# Antibody Fv design against a dATP/dGTP diphosphohydrolase N-terminal domain-containing protein

Target sequence: MSKGKWICTECGKLEKDCLCLLDAENFEADMVNHPPHYKDASGVECCQVTDLMMFNAASCFKYLYRCGNKWDDIEDLKKAVWYAKRSYLTGDNEQPNSLEWDNNIKNIASYREGGIYKAMTAIRSYSWVAVAAFIENEIARLESEQ

Starting Fv, numbered sequentially along each chain: VH: EVQLVESGGGLVQPGKSLKLSCEASGFDFKLFYMHWVRQAPGRGLESVAYINQNGSVTKYADAVKGRFTVSRDNAKNLLFLQMNILKSEDTAMYYCARELYSLDYWGQGTMVTVSS VL: DIQMTQSPSSLPASLGDRVTINCQASQDISGLLNWYQQKPGKAPKLLIYYADMLADGVPSRFSGSGSGRDSSFTISSLESEDIGSYYCQQDFGGFATFGPGTKLEIK

All structures and binding outcomes here are computed predictions, not measurements.

## Trial 1

Heavy-chain Y33→D is paired with light-chain Y50→H. Y33 packs against target Y88 and makes a backbone hydrogen bond to it. Y50 lies across target V129, A130, A133 and F134, hydrogen-bonding to the A130 backbone.

Predicted affinity decreases sharply, so the starting design remains the incumbent, the best so far. The variant has no reliable pose. Both replacements are smaller and more polar than tyrosine and may cover these nonpolar surfaces poorly.

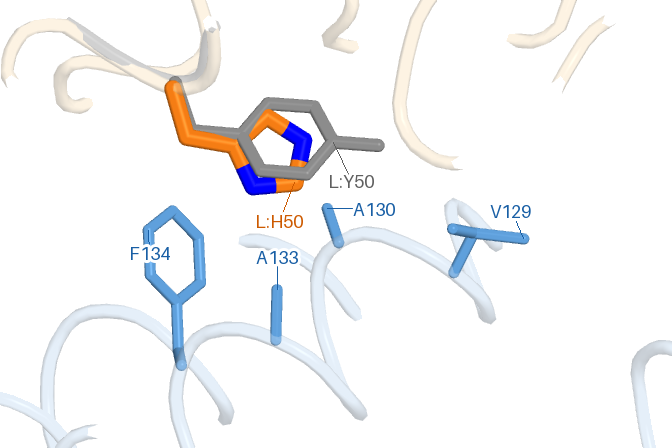
Light-chain Y50→H overlaid on the earlier pose near target V129, A130, A133 and F134, with the old side chain gray, the new one orange and target residues blue. Each close-up shows one of several predicted models, with close polar atoms joined by dashes; the text goes by what most predictions agree on, which may be fewer bonds.

## Trial 2

Heavy-chain Y33→W enlarges the ring against target Y88. Light-chain F92→Q replaces a CDR-L3 residue that packs on target R124 and S125 and forms a backbone hydrogen bond with S125.

The variant underperforms badly in silico and cannot be placed with confidence. Tryptophan might crowd Y88, or glutamine might fail to supply the flat packing face of F92.

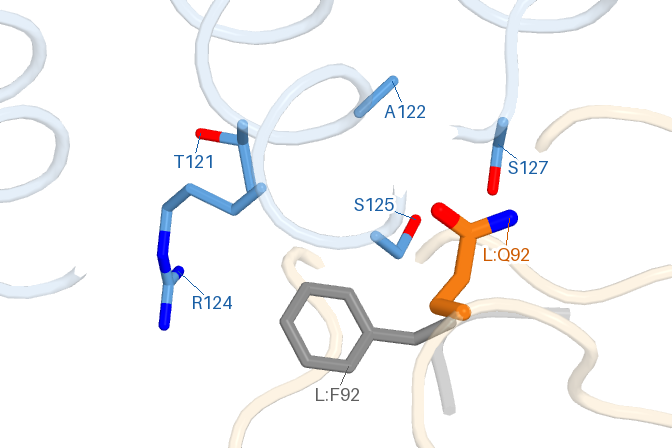
Light-chain F92→Q overlaid on the earlier pose near target T121, R124 and S125.

## Trial 3

The replacements are heavy-chain L31→Y, in CDR-H1 against target L89, and light-chain Y50→I, in CDR-L2 over the target helix bearing A130 and F134.

By the score, this design is far inferior, and its binding mode is unresolved. Isoleucine is hydrophobic but lacks tyrosine's broad ring and hydroxyl, which may matter here. Added bulk beside L89 could also be responsible.

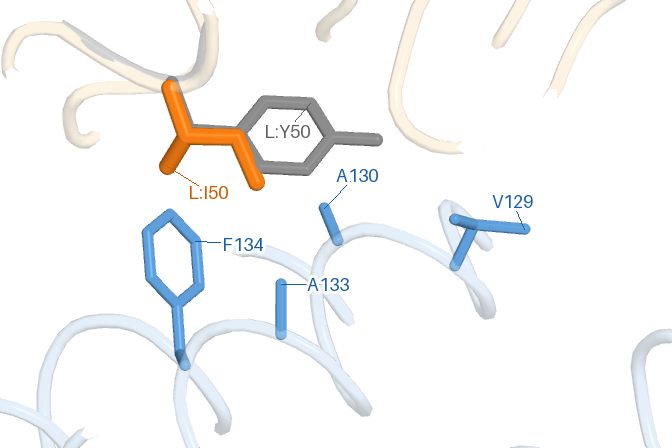
Light-chain Y50→I overlaid on the earlier pose near target V129, A130, A133 and F134.

## Trial 4

Heavy-chain Y33→H alters the contact with target Y88, while light-chain S30→Q lengthens a CDR-L1 residue resting on target T121.

A large decrease in predicted affinity follows, with no dependable pose. Histidine may be too polar a partner for the Y88 ring, though its effect cannot be separated from glutamine's.

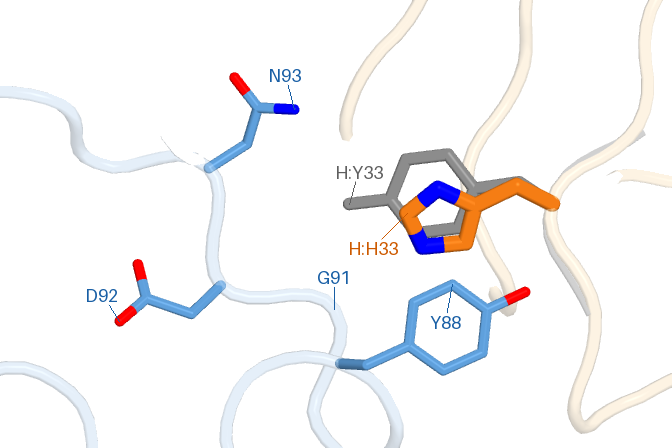
Heavy-chain Y33→H overlaid on the earlier pose near target Y88, G91 and N93.

## Trial 5

Heavy-chain T58→K changes a CDR-H2 residue with no stable target contact. Light-chain D91→H changes a CDR-L3 residue that makes a backbone hydrogen bond to target S127.

The pair outperforms the incumbent in silico, and both replacements are carried forward. K58 makes no lasting contact, H91 only grazes S127, and the pose shifts. Heavy-chain L31 trades packing on target L89 for a backbone hydrogen bond to target Y88, and heavy-chain Q53 gains packing on Y88. Heavy-chain Y33 and N52 lose their hydrogen bonds involving the backbone, to target Y88 and G91 respectively. These contacts do not readily explain the gain.

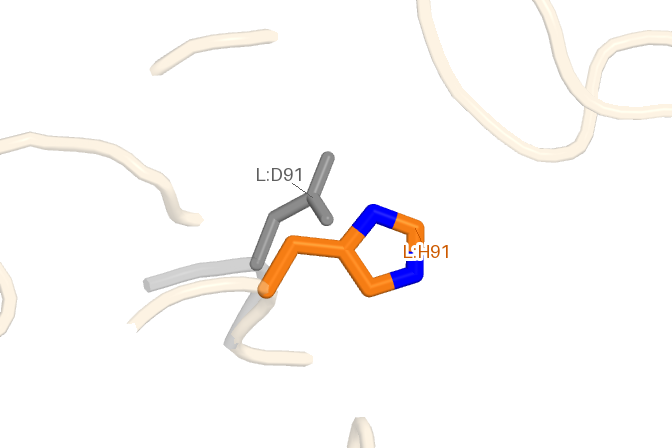
Light-chain D91→H, with no target residue near enough to draw.

## Trial 6

Heavy-chain V57→I adds a carbon to a CDR-H2 side chain packed against target N93. Light-chain S30→R puts a positive charge at the contact with target T121.

Predicted affinity decreases steeply, and no trustworthy pose emerges. Repulsion between the new arginine and nearby target R124 is plausible, although crowding by isoleucine is not excluded.

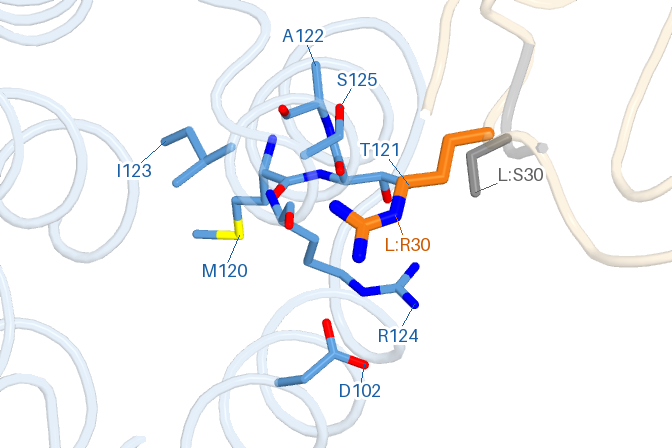
Light-chain S30→R overlaid on the earlier pose near target T121, R124 and S125.

## Trial 7

Heavy-chain N52→K replaces a residue that now only brushes target N93. Light-chain Y50→A removes the ring that covers target A130, A133 and F134 and hydrogen-bonds to the A130 backbone.

The result is much inferior by the score, with its placement uncertain. Alanine probably leaves the hydrophobic patch uncovered, and lysine may add a penalty of its own.

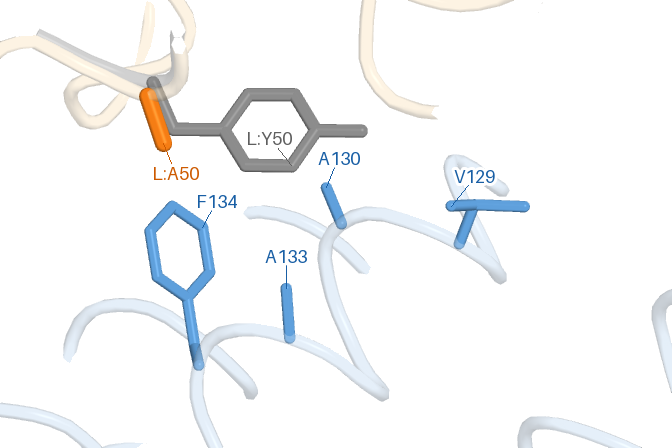
Light-chain Y50→A overlaid on the earlier pose near target V129, A130, A133 and F134.

## Trial 8

Heavy-chain Q53→R is combined with light-chain Y50→H. Q53 packs on target Y88 and hydrogen-bonds to its backbone, while Y50 sits on target A130, A133 and F134.

In silico, the variant underperforms by a wide margin and yields no convincing complex. Histidine at light-chain 50 has now accompanied a large loss with two different partners. This suggests that a smaller polar ring cannot stand in for tyrosine, though neither trial isolates it.

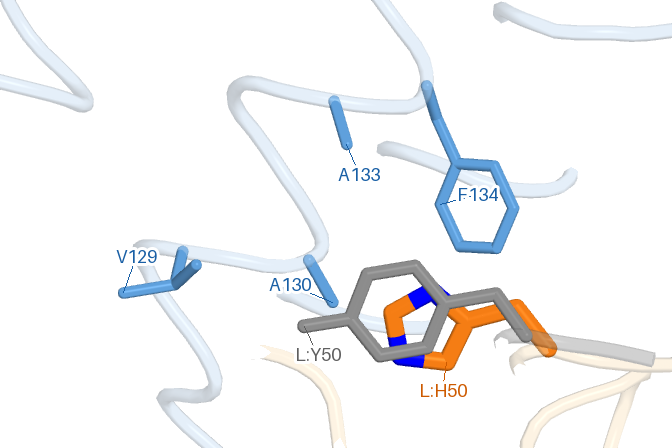
Light-chain Y50→H with target V129, A130, A133 and F134.

## Trial 9

Light-chain S30→Y and G31→N enlarge neighboring CDR-L1 residues. S30 rests on target T121, and G31 lightly touches target F134.

Predicted affinity decreases greatly, leaving no pose firm enough to interpret. A rigid ring may fit poorly beside T121, or the loop may need glycine's small size and backbone freedom.

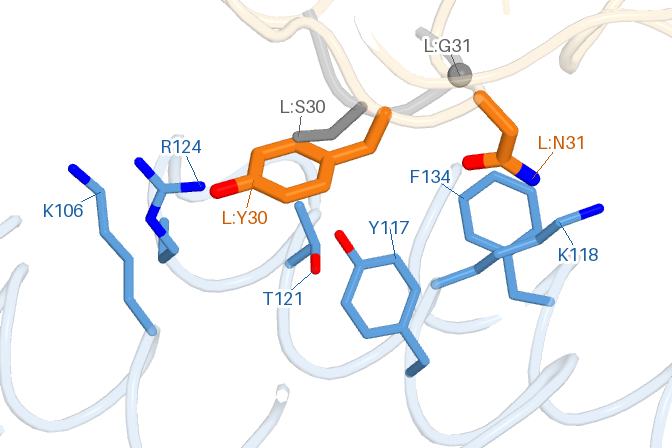
Light-chain S30→Y and G31→N overlaid on the earlier pose near target Y117, T121, R124 and F134.

## Trial 10

Heavy-chain Y33→I replaces a ring that currently packs on target Y88 and hydrogen-bonds to target N93. Light-chain S30→E brings a negative charge to the contact with target T121.

Predicted affinity increases, and this variant becomes the incumbent. I33 packs on Y88 and N93 and regains the backbone hydrogen bond to Y88. E30 keeps the T121 contact while adding a hydrogen bond to target Y117 and a salt bridge with target R124.

Elsewhere, heavy-chain L31 returns to target L89, N52 again hydrogen-bonds to the target G91 backbone, and K59 forms a salt bridge with target E94. The heavy chain gives up the L31 backbone bond and Q53 packing at target Y88, along with V57 packing on target N93.

Glutamate probably suits its site through charge, since glutamine, arginine and tyrosine cannot form that salt bridge. Isoleucine may offer nonpolar packing without tryptophan's bulk or the polarity of aspartate and histidine. Neither replacement can be credited alone.

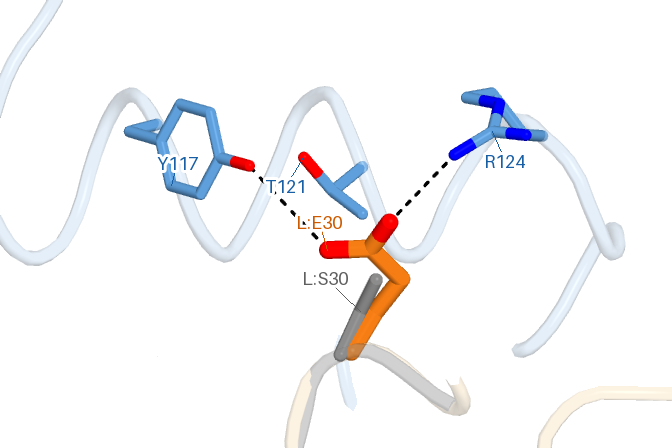
Light-chain S30→E with target Y117, T121 and R124, the old binder overlaid on the new pose.

## Trial 11

Light-chain L54→Y in CDR-L2 accompanies light-chain G93→N in CDR-L3. Neither original residue contacts the target consistently.

Predicted affinity is essentially unchanged, and the incumbent stays. Y54 still has no stable contact, and the new asparagine only skims target Q95 and S125. Both positions seem too peripheral for these replacements to matter.

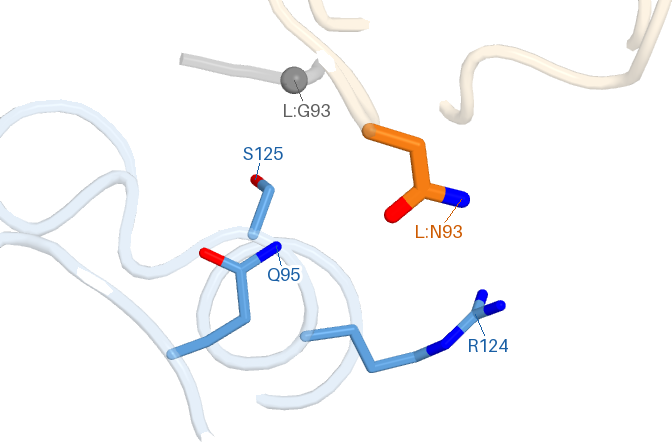
Light-chain G93→N with target Q95, R124 and S125.

## Trial 12

Heavy-chain L100→I reshapes a CDR-H3 side chain packed against target Y88 and V129. Light-chain Y49→E changes a framework residue with no persistent target contact.

The design is markedly inferior by the score. I100 keeps V129 but loses Y88, and E49 remains uninvolved. Heavy-chain I33 loses its backbone bond to Y88 and its packing on target N93, and heavy-chain L31 leaves target L89. New contacts from heavy-chain L31 and Q53 to Y88, and from heavy-chain Y101 to target A133, apparently do not compensate.

Isoleucine branches closer to the backbone than leucine and may be unable to span both partners. E49 could also disturb neighboring light-chain Y50.

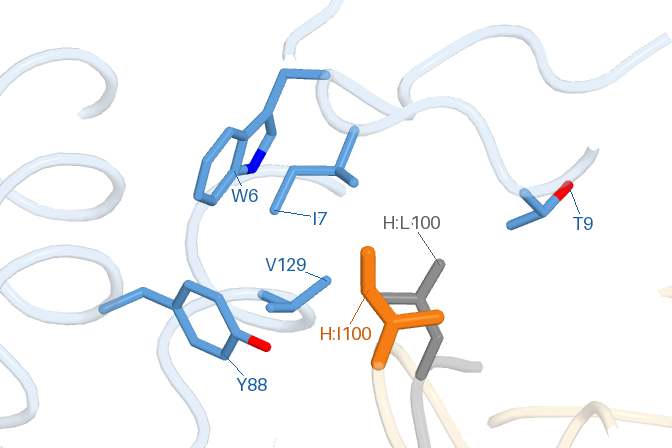
Heavy-chain L100→I with target Y88 and V129.

## Trial 13

Heavy-chain I33→A trims the side chain against target Y88 and N93. Light-chain F92→W enlarges the ring on target R124 and S125.

The variant underperforms the incumbent in silico. A33 retains the backbone hydrogen bond to Y88 but loses its packing. W92 extends to target T121 yet loses the backbone bond to S125. The heavy-chain contacts from K59 to target E94 and from L100 to target Y88 also disappear. Alanine is probably too small to support this region, and the larger ring may displace CDR-L3.

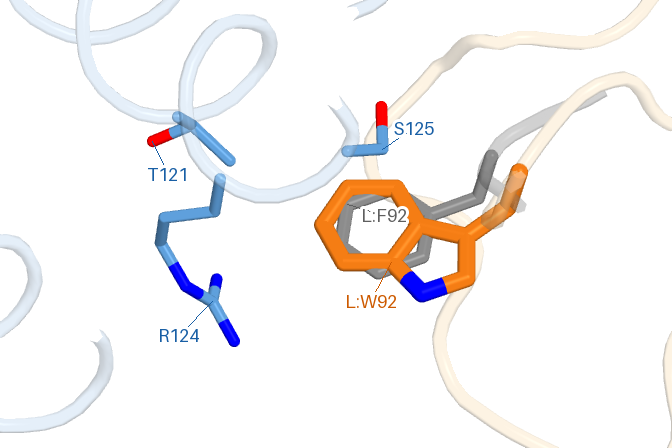
Light-chain F92→W with target T121, R124 and S125.

## Trial 14

Heavy-chain F32→W enlarges a CDR-H1 residue in marginal contact with target Y88. Light-chain D52→I replaces an aspartate that formed a salt bridge with target K118 in the starting design but has no steady contact in the incumbent.

Predicted affinity decreases heavily, and the pose becomes indeterminate. The sparse original contacts do not explain this, although a change in loop shape is possible.

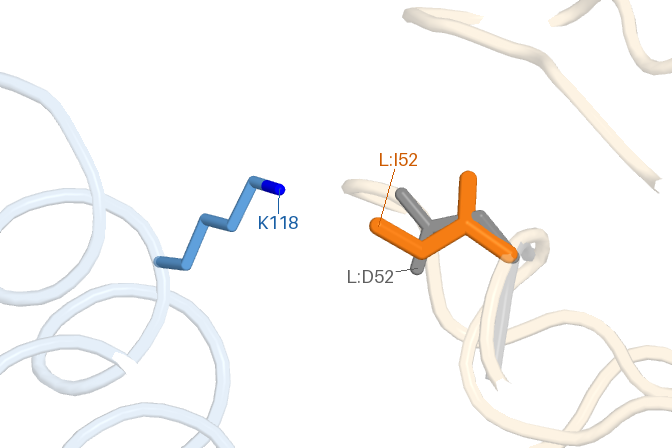
Light-chain D52→I overlaid on the earlier pose near target K118.

## Best design

The best design comes from trial 10 and carries heavy-chain Y33→I and T58→K with light-chain S30→E and D91→H. It far outperforms the start in silico and has a confidently predicted interface.

Sequence: VH: EVQLVESGGGLVQPGKSLKLSCEASGFDFKLFIMHWVRQAPGRGLESVAYINQNGSVKKYADAVKGRFTVSRDNAKNLLFLQMNILKSEDTAMYYCARELYSLDYWGQGTMVTVSS VL: DIQMTQSPSSLPASLGDRVTINCQASQDIEGLLNWYQQKPGKAPKLLIYYADMLADGVPSRFSGSGSGRDSSFTISSLESEDIGSYYCQQHFGGFATFGPGTKLEIK

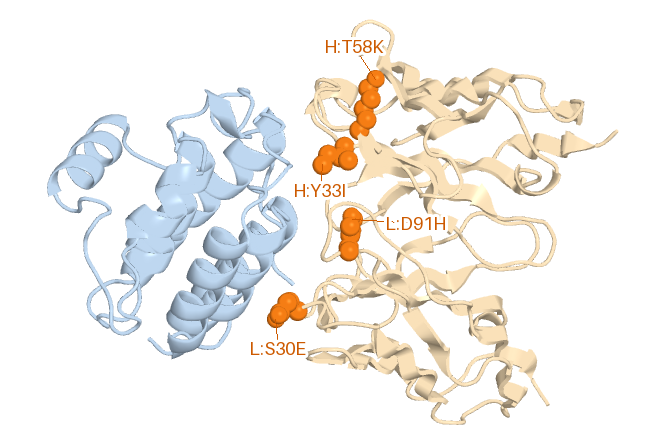
The whole final complex, with the target pale blue, the binder pale orange and side chains that differ from the start as orange spheres.

## What the predictions favor

Around target Y88, the predictions favor medium-sized hydrophobic residues on the heavy chain: I33 against Y88 and N93, L100 spanning Y88 and V129, and L31 on L89. Hydrogen bonds from heavy-chain I33, N52, Q53 and E99 secure this region, and heavy-chain K59 pairs with target E94.

On the target patch of V129, A130, A133 and F134, they favor light-chain Y50, with its broad ring and hydrogen bond, flanked by nonpolar light-chain L32 and M53 and by heavy-chain Y101. Near target Y117, T121 and R124, they favor an acidic side chain at light-chain 30, with light-chain F92 against R124 and S125.

The modelled losses argue against replacing light-chain Y50 or F92, placing positive charge or a large ring at light-chain 30, using a tiny, strongly polar or oversized residue at heavy-chain 33, or changing the branching of heavy-chain L100. Because every trial pairs two replacements, these preferences remain inferences.